# Mutating a minibinder against a Pseudoalteromonas DUF922 protein

The binder covered a face of β-strands, with neighbouring loops and helices, on a DUF922 domain-containing protein from an unclassified Pseudoalteromonas. That surface mixed exposed aromatic rings with acidic and basic side chains. All structures and outcomes here were computed, and none was checked by experiment.

Target sequence, possibly one domain of the protein: MRYLIFLLFSFSLHAQLVIDETTQNYAVSADAPDGLLHALDSASPVKRDNKVVHGYTYYDIRWQFWFDSKSRQCDINKVTTTLELEYTLPQLTDSTESVKKAWSQWFSFLAEHEHEHGRMIKAMAQRIDEQLEAIPELGSCRVIEQQAALIGNALKQELAQQLQAYDEQTNHGRTEKAWLVDHL

Starting minibinder, 65 residues: VYSSEGSIVLELSEEDYRRLKAEYDRLRGDPLLPIRMVGPPQPDRRGRLRYYAVVSPFNPDNIVD

Predicted starting complex, target first:
């Protein structure tokens, strides 16, 4: 685990963007390369559009405005932007040498495709944090909340379009060698 | 505390935060877990630490592949 989380628990709490980035694995095994795709399809926790997804990225960008509890006006104390980022990737277990070889020729391309999602998401989370911090303190919580929602939701929509364009341009990573079927 | 649409911030005592953080670190990765983040302590304008967790539902539209 990186020290970033521990540093955020110290009294140097001027960090504005909080990122929680993790990887979740699911186990896959096969006796021969012929069965590997089926084993991968069977083990995967996610289907999209009636197709099994072998790797994916989950993200959740939120923001919080911290108010002085004694004020009737919106005395914003701090804005925090939080990003939950979770990769789900297969992990090979208990398999023959021929399966390990096929896996080793493919897996890093899948992981890199998902990590590119992560880089795009982290860049947008930083932009959201910067723009929300730039909102003028006008003394009305309603106005500030409305401006934050307009800015944050517009940037999240832009991120969704960027992620969609990347996946369309790469055919969900196929052009980047991220599809197991192309290595078998 | 105002949170972005679709989420709730649970403000916690320091004691409850420590217990929750320990359980969250042990259980994270479960997509059915309703707590999505146990955030770092946040100072108020007087420098006192406030403790929080972010609760939001899992949103399948936030999956990319």

Every mutation was made in the binder, on the best design so far, called the baseline.

## S to L at position 4, Y to F at 24, R to M at 45

The binder was altered at these three positions, and its predicted grip was greatly loosened. No reliable pose emerged. Binder S4 had hydrogen-bonded to the backbone of target W63, Y24 to target D20, and R45 to the backbone of target I76. All three replacements removed polar groups, but their effects could not be separated.

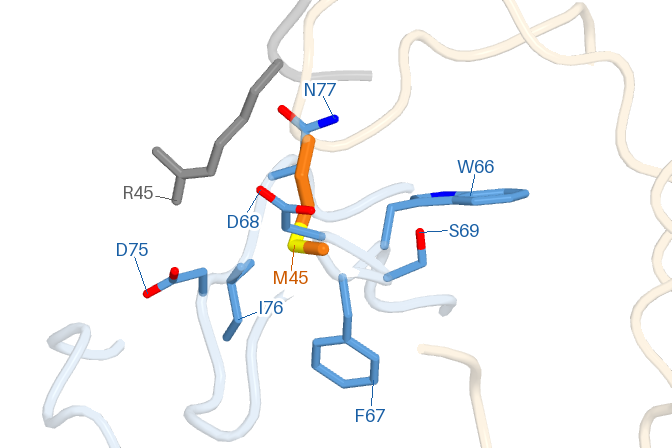
R to M at 45, overlaid on the earlier pose near target D75, I76 and N77, with the old side chain gray, the new one orange and target residues blue. Only one of the repeated predictions is pictured each time, with dashes for its possible hydrogen bonds; the discussion ignores those that don't recur across predictions.

## Q to F at position 42, P to L at 57, V to S at 64

This mutant was predicted to bind much less strongly, and the model could not place it with confidence. Binder Q42 had hydrogen-bonded to target K78 and T80, which a phenyl ring cannot do. Binder V64 had rested against target T57, H117 and L163, where serine would offer less nonpolar surface. Binder P57 had only grazed the target.

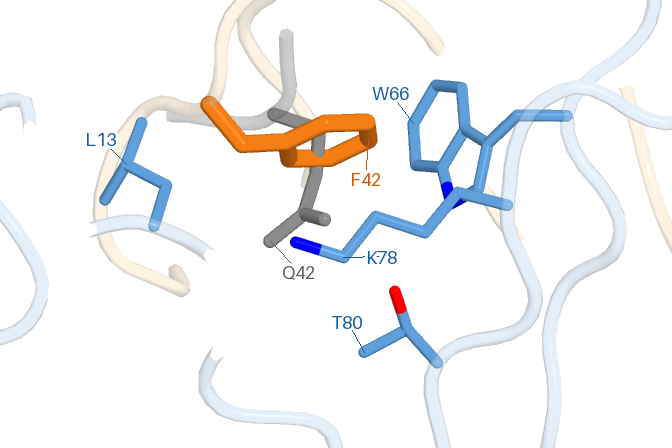
Q to F at 42, overlaid on the earlier pose near target W66, K78 and T80.

## R to L at position 36

Predicted binding after R to L at 36 was reduced, and the pose became uncertain. The arginine, on the binder's second strand, had lain against target E84 and formed a salt bridge with it. Leucine cannot pair with a carboxylate, so the charge probably mattered.

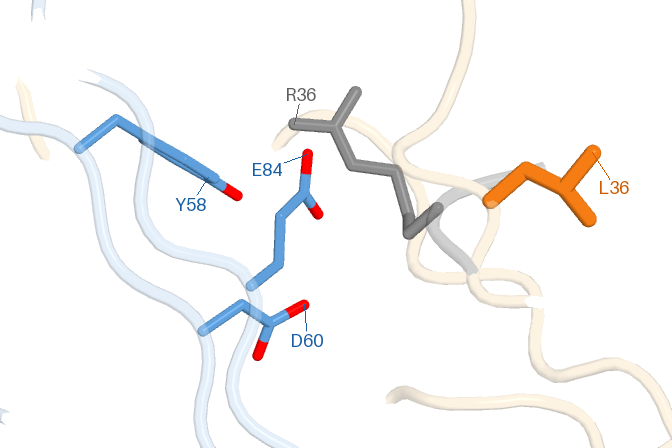
R to L at 36, overlaid on the earlier pose near target Y58, D60 and E84.

## E to A at position 15

According to the model, E to A at 15 left binding about the same, and it was not kept. Neither residue at this helical position held a steady target contact. Elsewhere, a backbone hydrogen bond from binder G29 to target Q24 disappeared at little apparent cost.

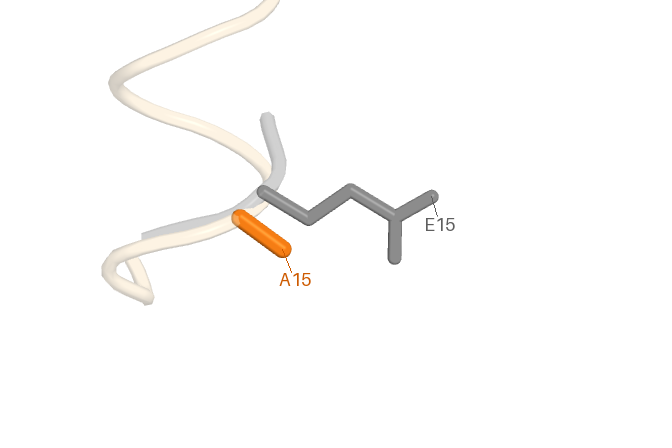
E to A at 15, with no target residue close enough to draw.

## I to D at position 63

With I to D at 63, the mutant's predicted standing was far below the baseline. No dependable pose remained. The isoleucine, in the binder's C-terminal loop, had leaned on target Y56 while its backbone hydrogen-bonded to target R48. A short, charged side chain was presumably a poor partner for that aromatic ring.

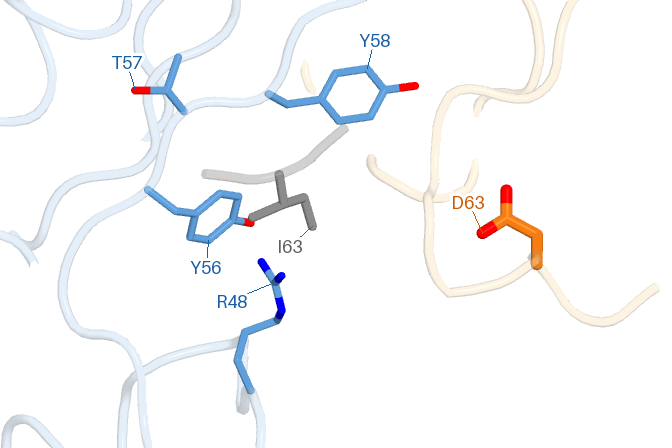
I to D at 63, overlaid on the earlier pose near target R48, Y56 and Y58.

## Y to R at position 2

The binder was altered by Y to R at 2, which tightened its predicted grip and gave a new baseline. The arginine, in the N-terminal loop, kept tyrosine's backbone hydrogen bond to target F65 and its packing against target F67 and E145. It added contact with target C141 and a salt bridge to E145, the likeliest source of the gain. Farther away, binder R28 picked up salt bridges to target E84 and E86, and binder Y24 switched from target D20 to E84.

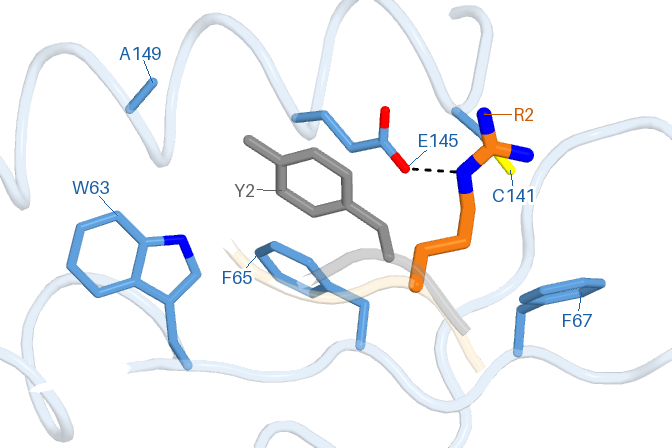
Y to R at 2, beside target F65, F67, C141 and E145.

## E to D at position 5, F to Y at 58, V to L at 64

This mutant was expected to bind far less strongly. Binder D5 formed a salt bridge with target R62 in place of a backbone hydrogen bond. The ring at 58 still met target Y58, and the leucine kept valine's contacts while reaching target Y59. Salt bridges from binder R28 to target E84 and binder R36 to target E86 were lost, though binder R45 gained one with target D75. These exchanges did not clearly explain so large a drop.

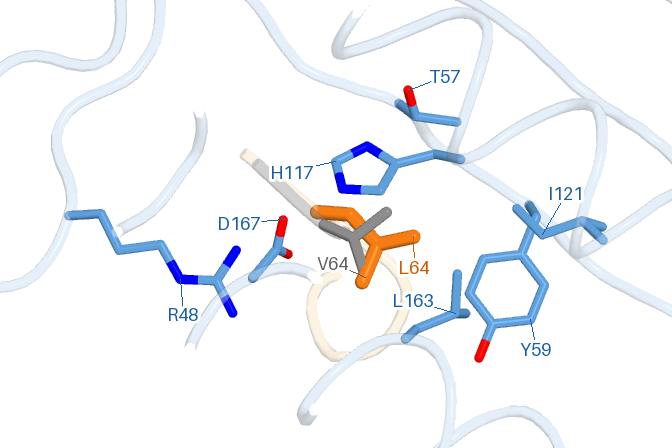
V to L at 64, beside target T57, Y59, H117 and L163.

## S to Y at position 56

Predicted binding after S to Y at 56 was improved, and the mutation was carried forward. The serine, on the binder's third strand, had hydrogen-bonded to target D60. Tyrosine lay against target D60 and R62 and reached target E84 with its hydroxyl. The gain could have come from removing serine as well as from adding the ring.

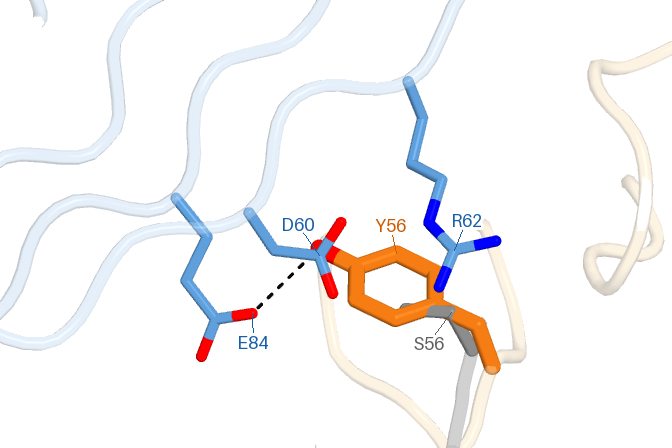
S to Y at 56, beside target D60, R62 and E84.

## R to Q at position 50, I to R at 63, D to E at 65

According to the model, these mutations sharply decreased binding and left no trustworthy pose. Binder R50 had packed against target W66, and binder D65 had hydrogen-bonded to target H113 and H172. Position 63 again received a charge where isoleucine had met target Y56, a plausible but unisolated cause.

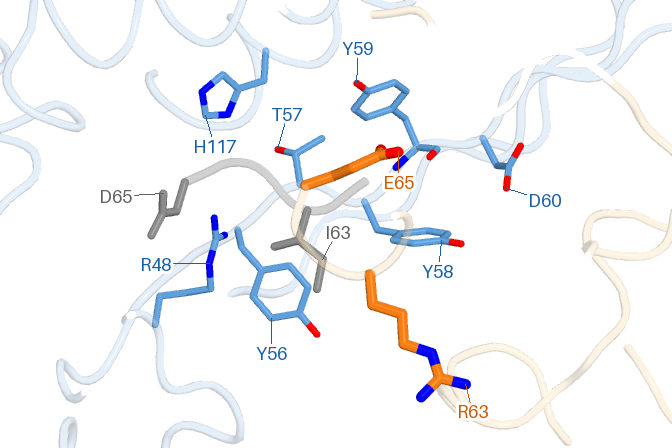
D to E at 65 and I to R at 63, overlaid on the earlier pose near target R48, Y56 and H117.

## Y to F at position 52

With Y to F at 52, the mutant was predicted to underperform the baseline. Both rings, on the binder's third strand, rested against target W66. Only a hydroxyl was removed, and the contacts did not explain its value.

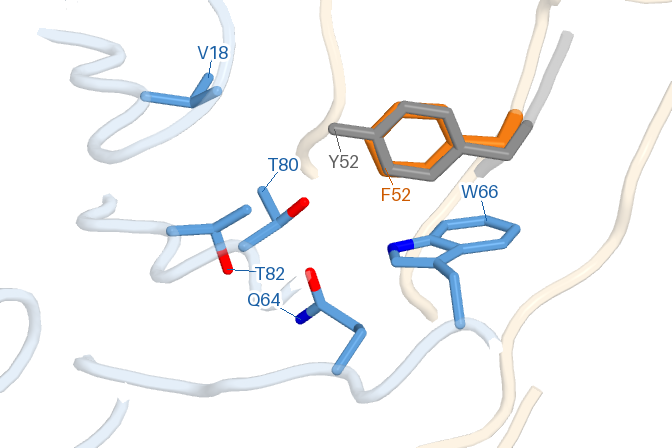
Y to F at 52, beside target V18, Q64 and W66.

## R to K at position 28, I to L at 63, D to G at 65

The binder was altered at these three sites, and its modelled grip loosened. Binder K28 formed a salt bridge with target E86, whereas arginine had paired with D20. Binder L63 stayed on target Y56 and added V46 and Y58. Glycine removed a charge near the like-charged target D167, but gave up the hydrogen bond to target H172 and packing against target V53 and Y56. Binder V64 also lost target L163, so weaker anchoring of the tail may have contributed.

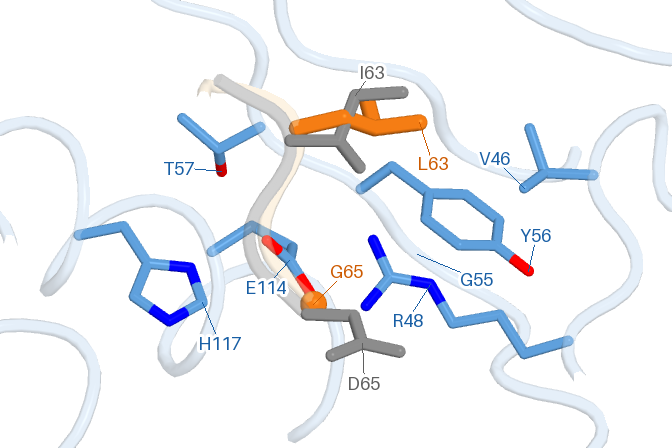
D to G at 65 and I to L at 63, beside target V46, R48, Y56 and H117.

## D to E at position 25, G to F at 39, P to K at 43

This mutant was predicted to bind more strongly, and it became the baseline. Binder E25 sat near the like-charged target D20, and position 39 made no steady contact before or after. Binder K43 formed a backbone hydrogen bond with target K78, which proline had only brushed. Nearby, binder P40 gained contact with target T82, and binder Q42 a hydrogen bond to target T80. The second strand may have settled better, but no single mutation could be credited.

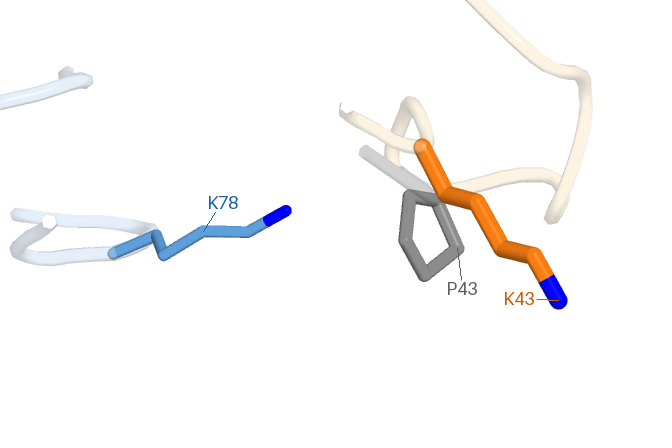
P to K at 43, beside target K78.

## G to Q at position 29, Q to I at 42, I to W at 63

Predicted binding after these mutations was reduced. Position 29 remained at the fringe of target Q24. Binder I42 packed against target W66, K78 and T80 but lacked glutamine's hydrogen bonds to the latter two. Binder W63 reached target V46 while losing the backbone hydrogen bond to target R48. The added packing apparently did not repay the lost polar contacts.

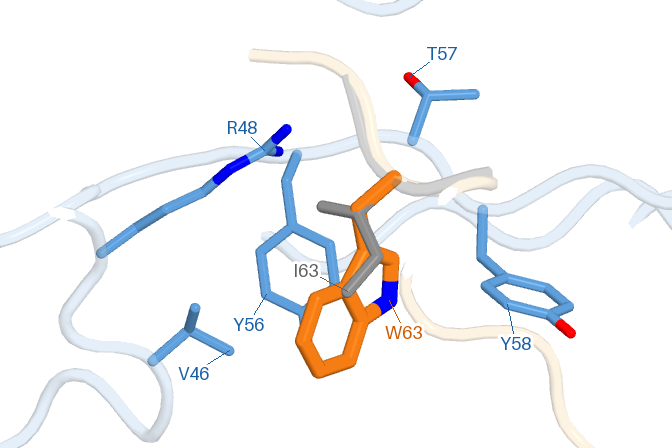
I to W at 63, beside target V46, R48, Y56 and Y58.

## P to D at position 57, I to W at 63, V to Y at 64

According to the model, this combination greatly decreased binding, with no convincing pose. Binder I63 and V64 had fitted against target Y56, Y58, T57, H117 and L163, and two large rings may have crowded that site. The aspartate also put a negative charge where proline had skimmed target D60.

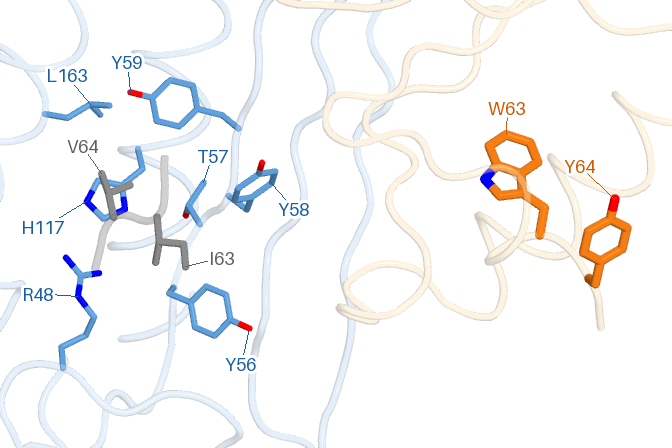
V to Y at 64 and I to W at 63, overlaid on the earlier pose near target Y56, T57, H117 and L163.

## P to F at position 40

With P to F at 40, the mutant was predicted to outperform the baseline, and it was kept. Proline, on the binder's second strand, had touched target V18 and T82. Phenylalanine held both and extended to target W66 and T80. A larger nonpolar side chain probably covered this patch more fully.

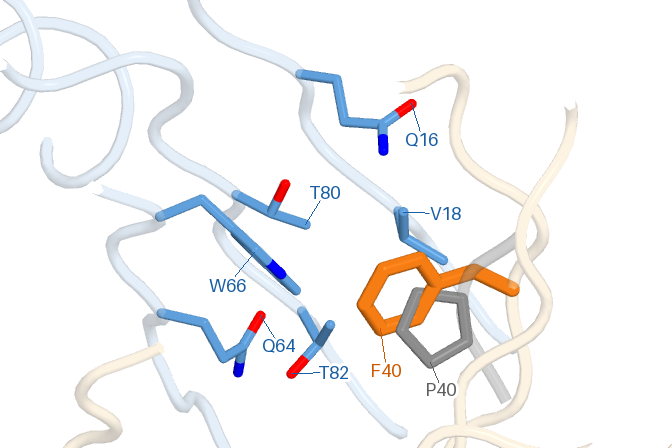
P to F at 40, beside target V18, W66, T80 and T82.

## Y to F at position 24, Y to F at 56, V to T at 64

The binder was altered at these positions, and its predicted grip stayed about as it was, so the baseline stood. Both phenylalanines lost hydrogen bonds to target E84. Threonine, similar in shape to valine, kept its contacts and added hydrogen bonds to target H117 and D167. Either the changes offset one another or each mattered little.

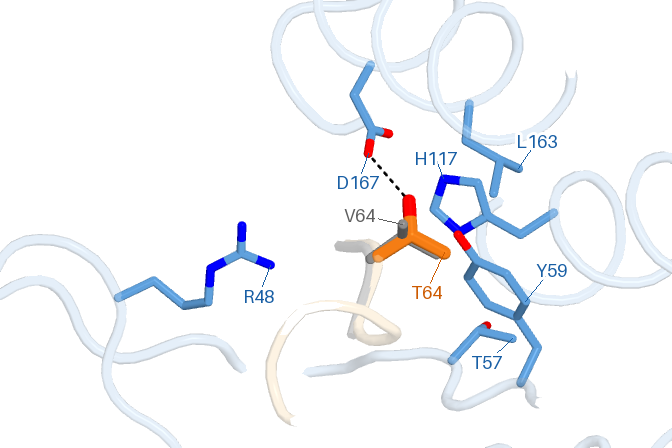
V to T at 64, beside target T57, H117, L163 and D167.

## Y to A at position 56

The Y to A mutant was expected to bind about as strongly, and the baseline was retained. Alanine hardly reached target D60 and R62 and made no bond to target E84. The ring therefore seemed dispensable here, and its contacts alone did not explain the earlier gain over serine.

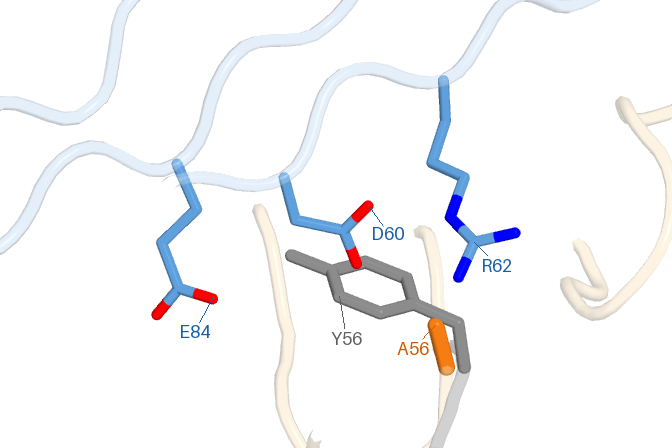
Y to A at 56, beside target D60, R62 and E84.

## F to M at position 40

Predicted binding after F to M at 40 was essentially unchanged, and phenylalanine stayed. Methionine kept target V18, W66 and T82 and traded T80 for Q64. Nonpolar bulk seemed to matter more than aromaticity.

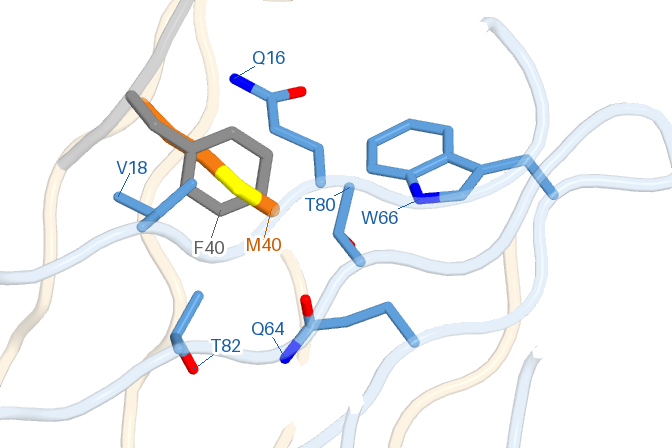
F to M at 40, beside target V18, Q64, W66 and T82.

## The final design and the target's preferences

The best design carried Y to R at 2, D to E at 25, G to F at 39, P to F at 40, P to K at 43 and S to Y at 56. It was predicted to bind far better than the start, with a confidently modelled interface.

Final sequence: VRSSEGSIVLELSEEDYRRLKAEYERLRGDPLLPIRMVFFPQKDRRGRLRYYAVVYPFNPDNIVD

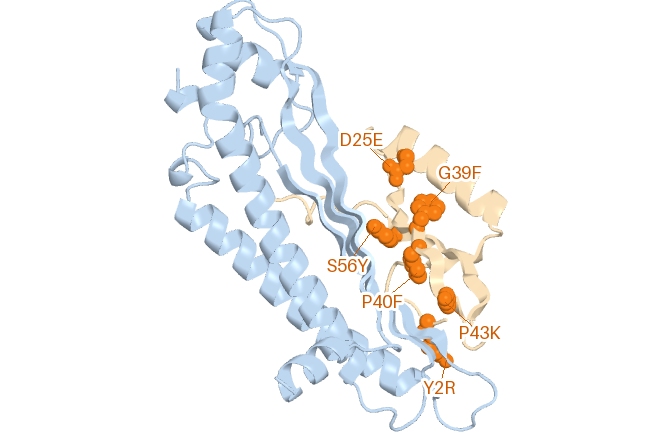
The final complex, with the target pale blue, the binder pale orange and side chains that differ from the start as orange spheres.

The predictions favored arginine at binder positions 2 and 36, facing target E145 and E84. They favored a large nonpolar residue, F or M, at 40 over target V18 and W66, and tyrosine over phenylalanine at 52. Position 56 accepted alanine as readily as tyrosine.

Both binder ends hydrogen-bonded to the target's backbone, at W63 and F65 for the N-terminus and T57 and Y59 for the C-terminus. The model favored isoleucine at binder position 63 against target Y56, and a compact, branched V or T at 64. Glutamine at 42 also looked worth keeping, although the evidence at 42 and 64 came only from combined mutations.

The changes to avoid, by these predictions, were an acidic residue at 63, leucine in place of the charge at 36 and, less certainly, bulkier residues at 63 and 64.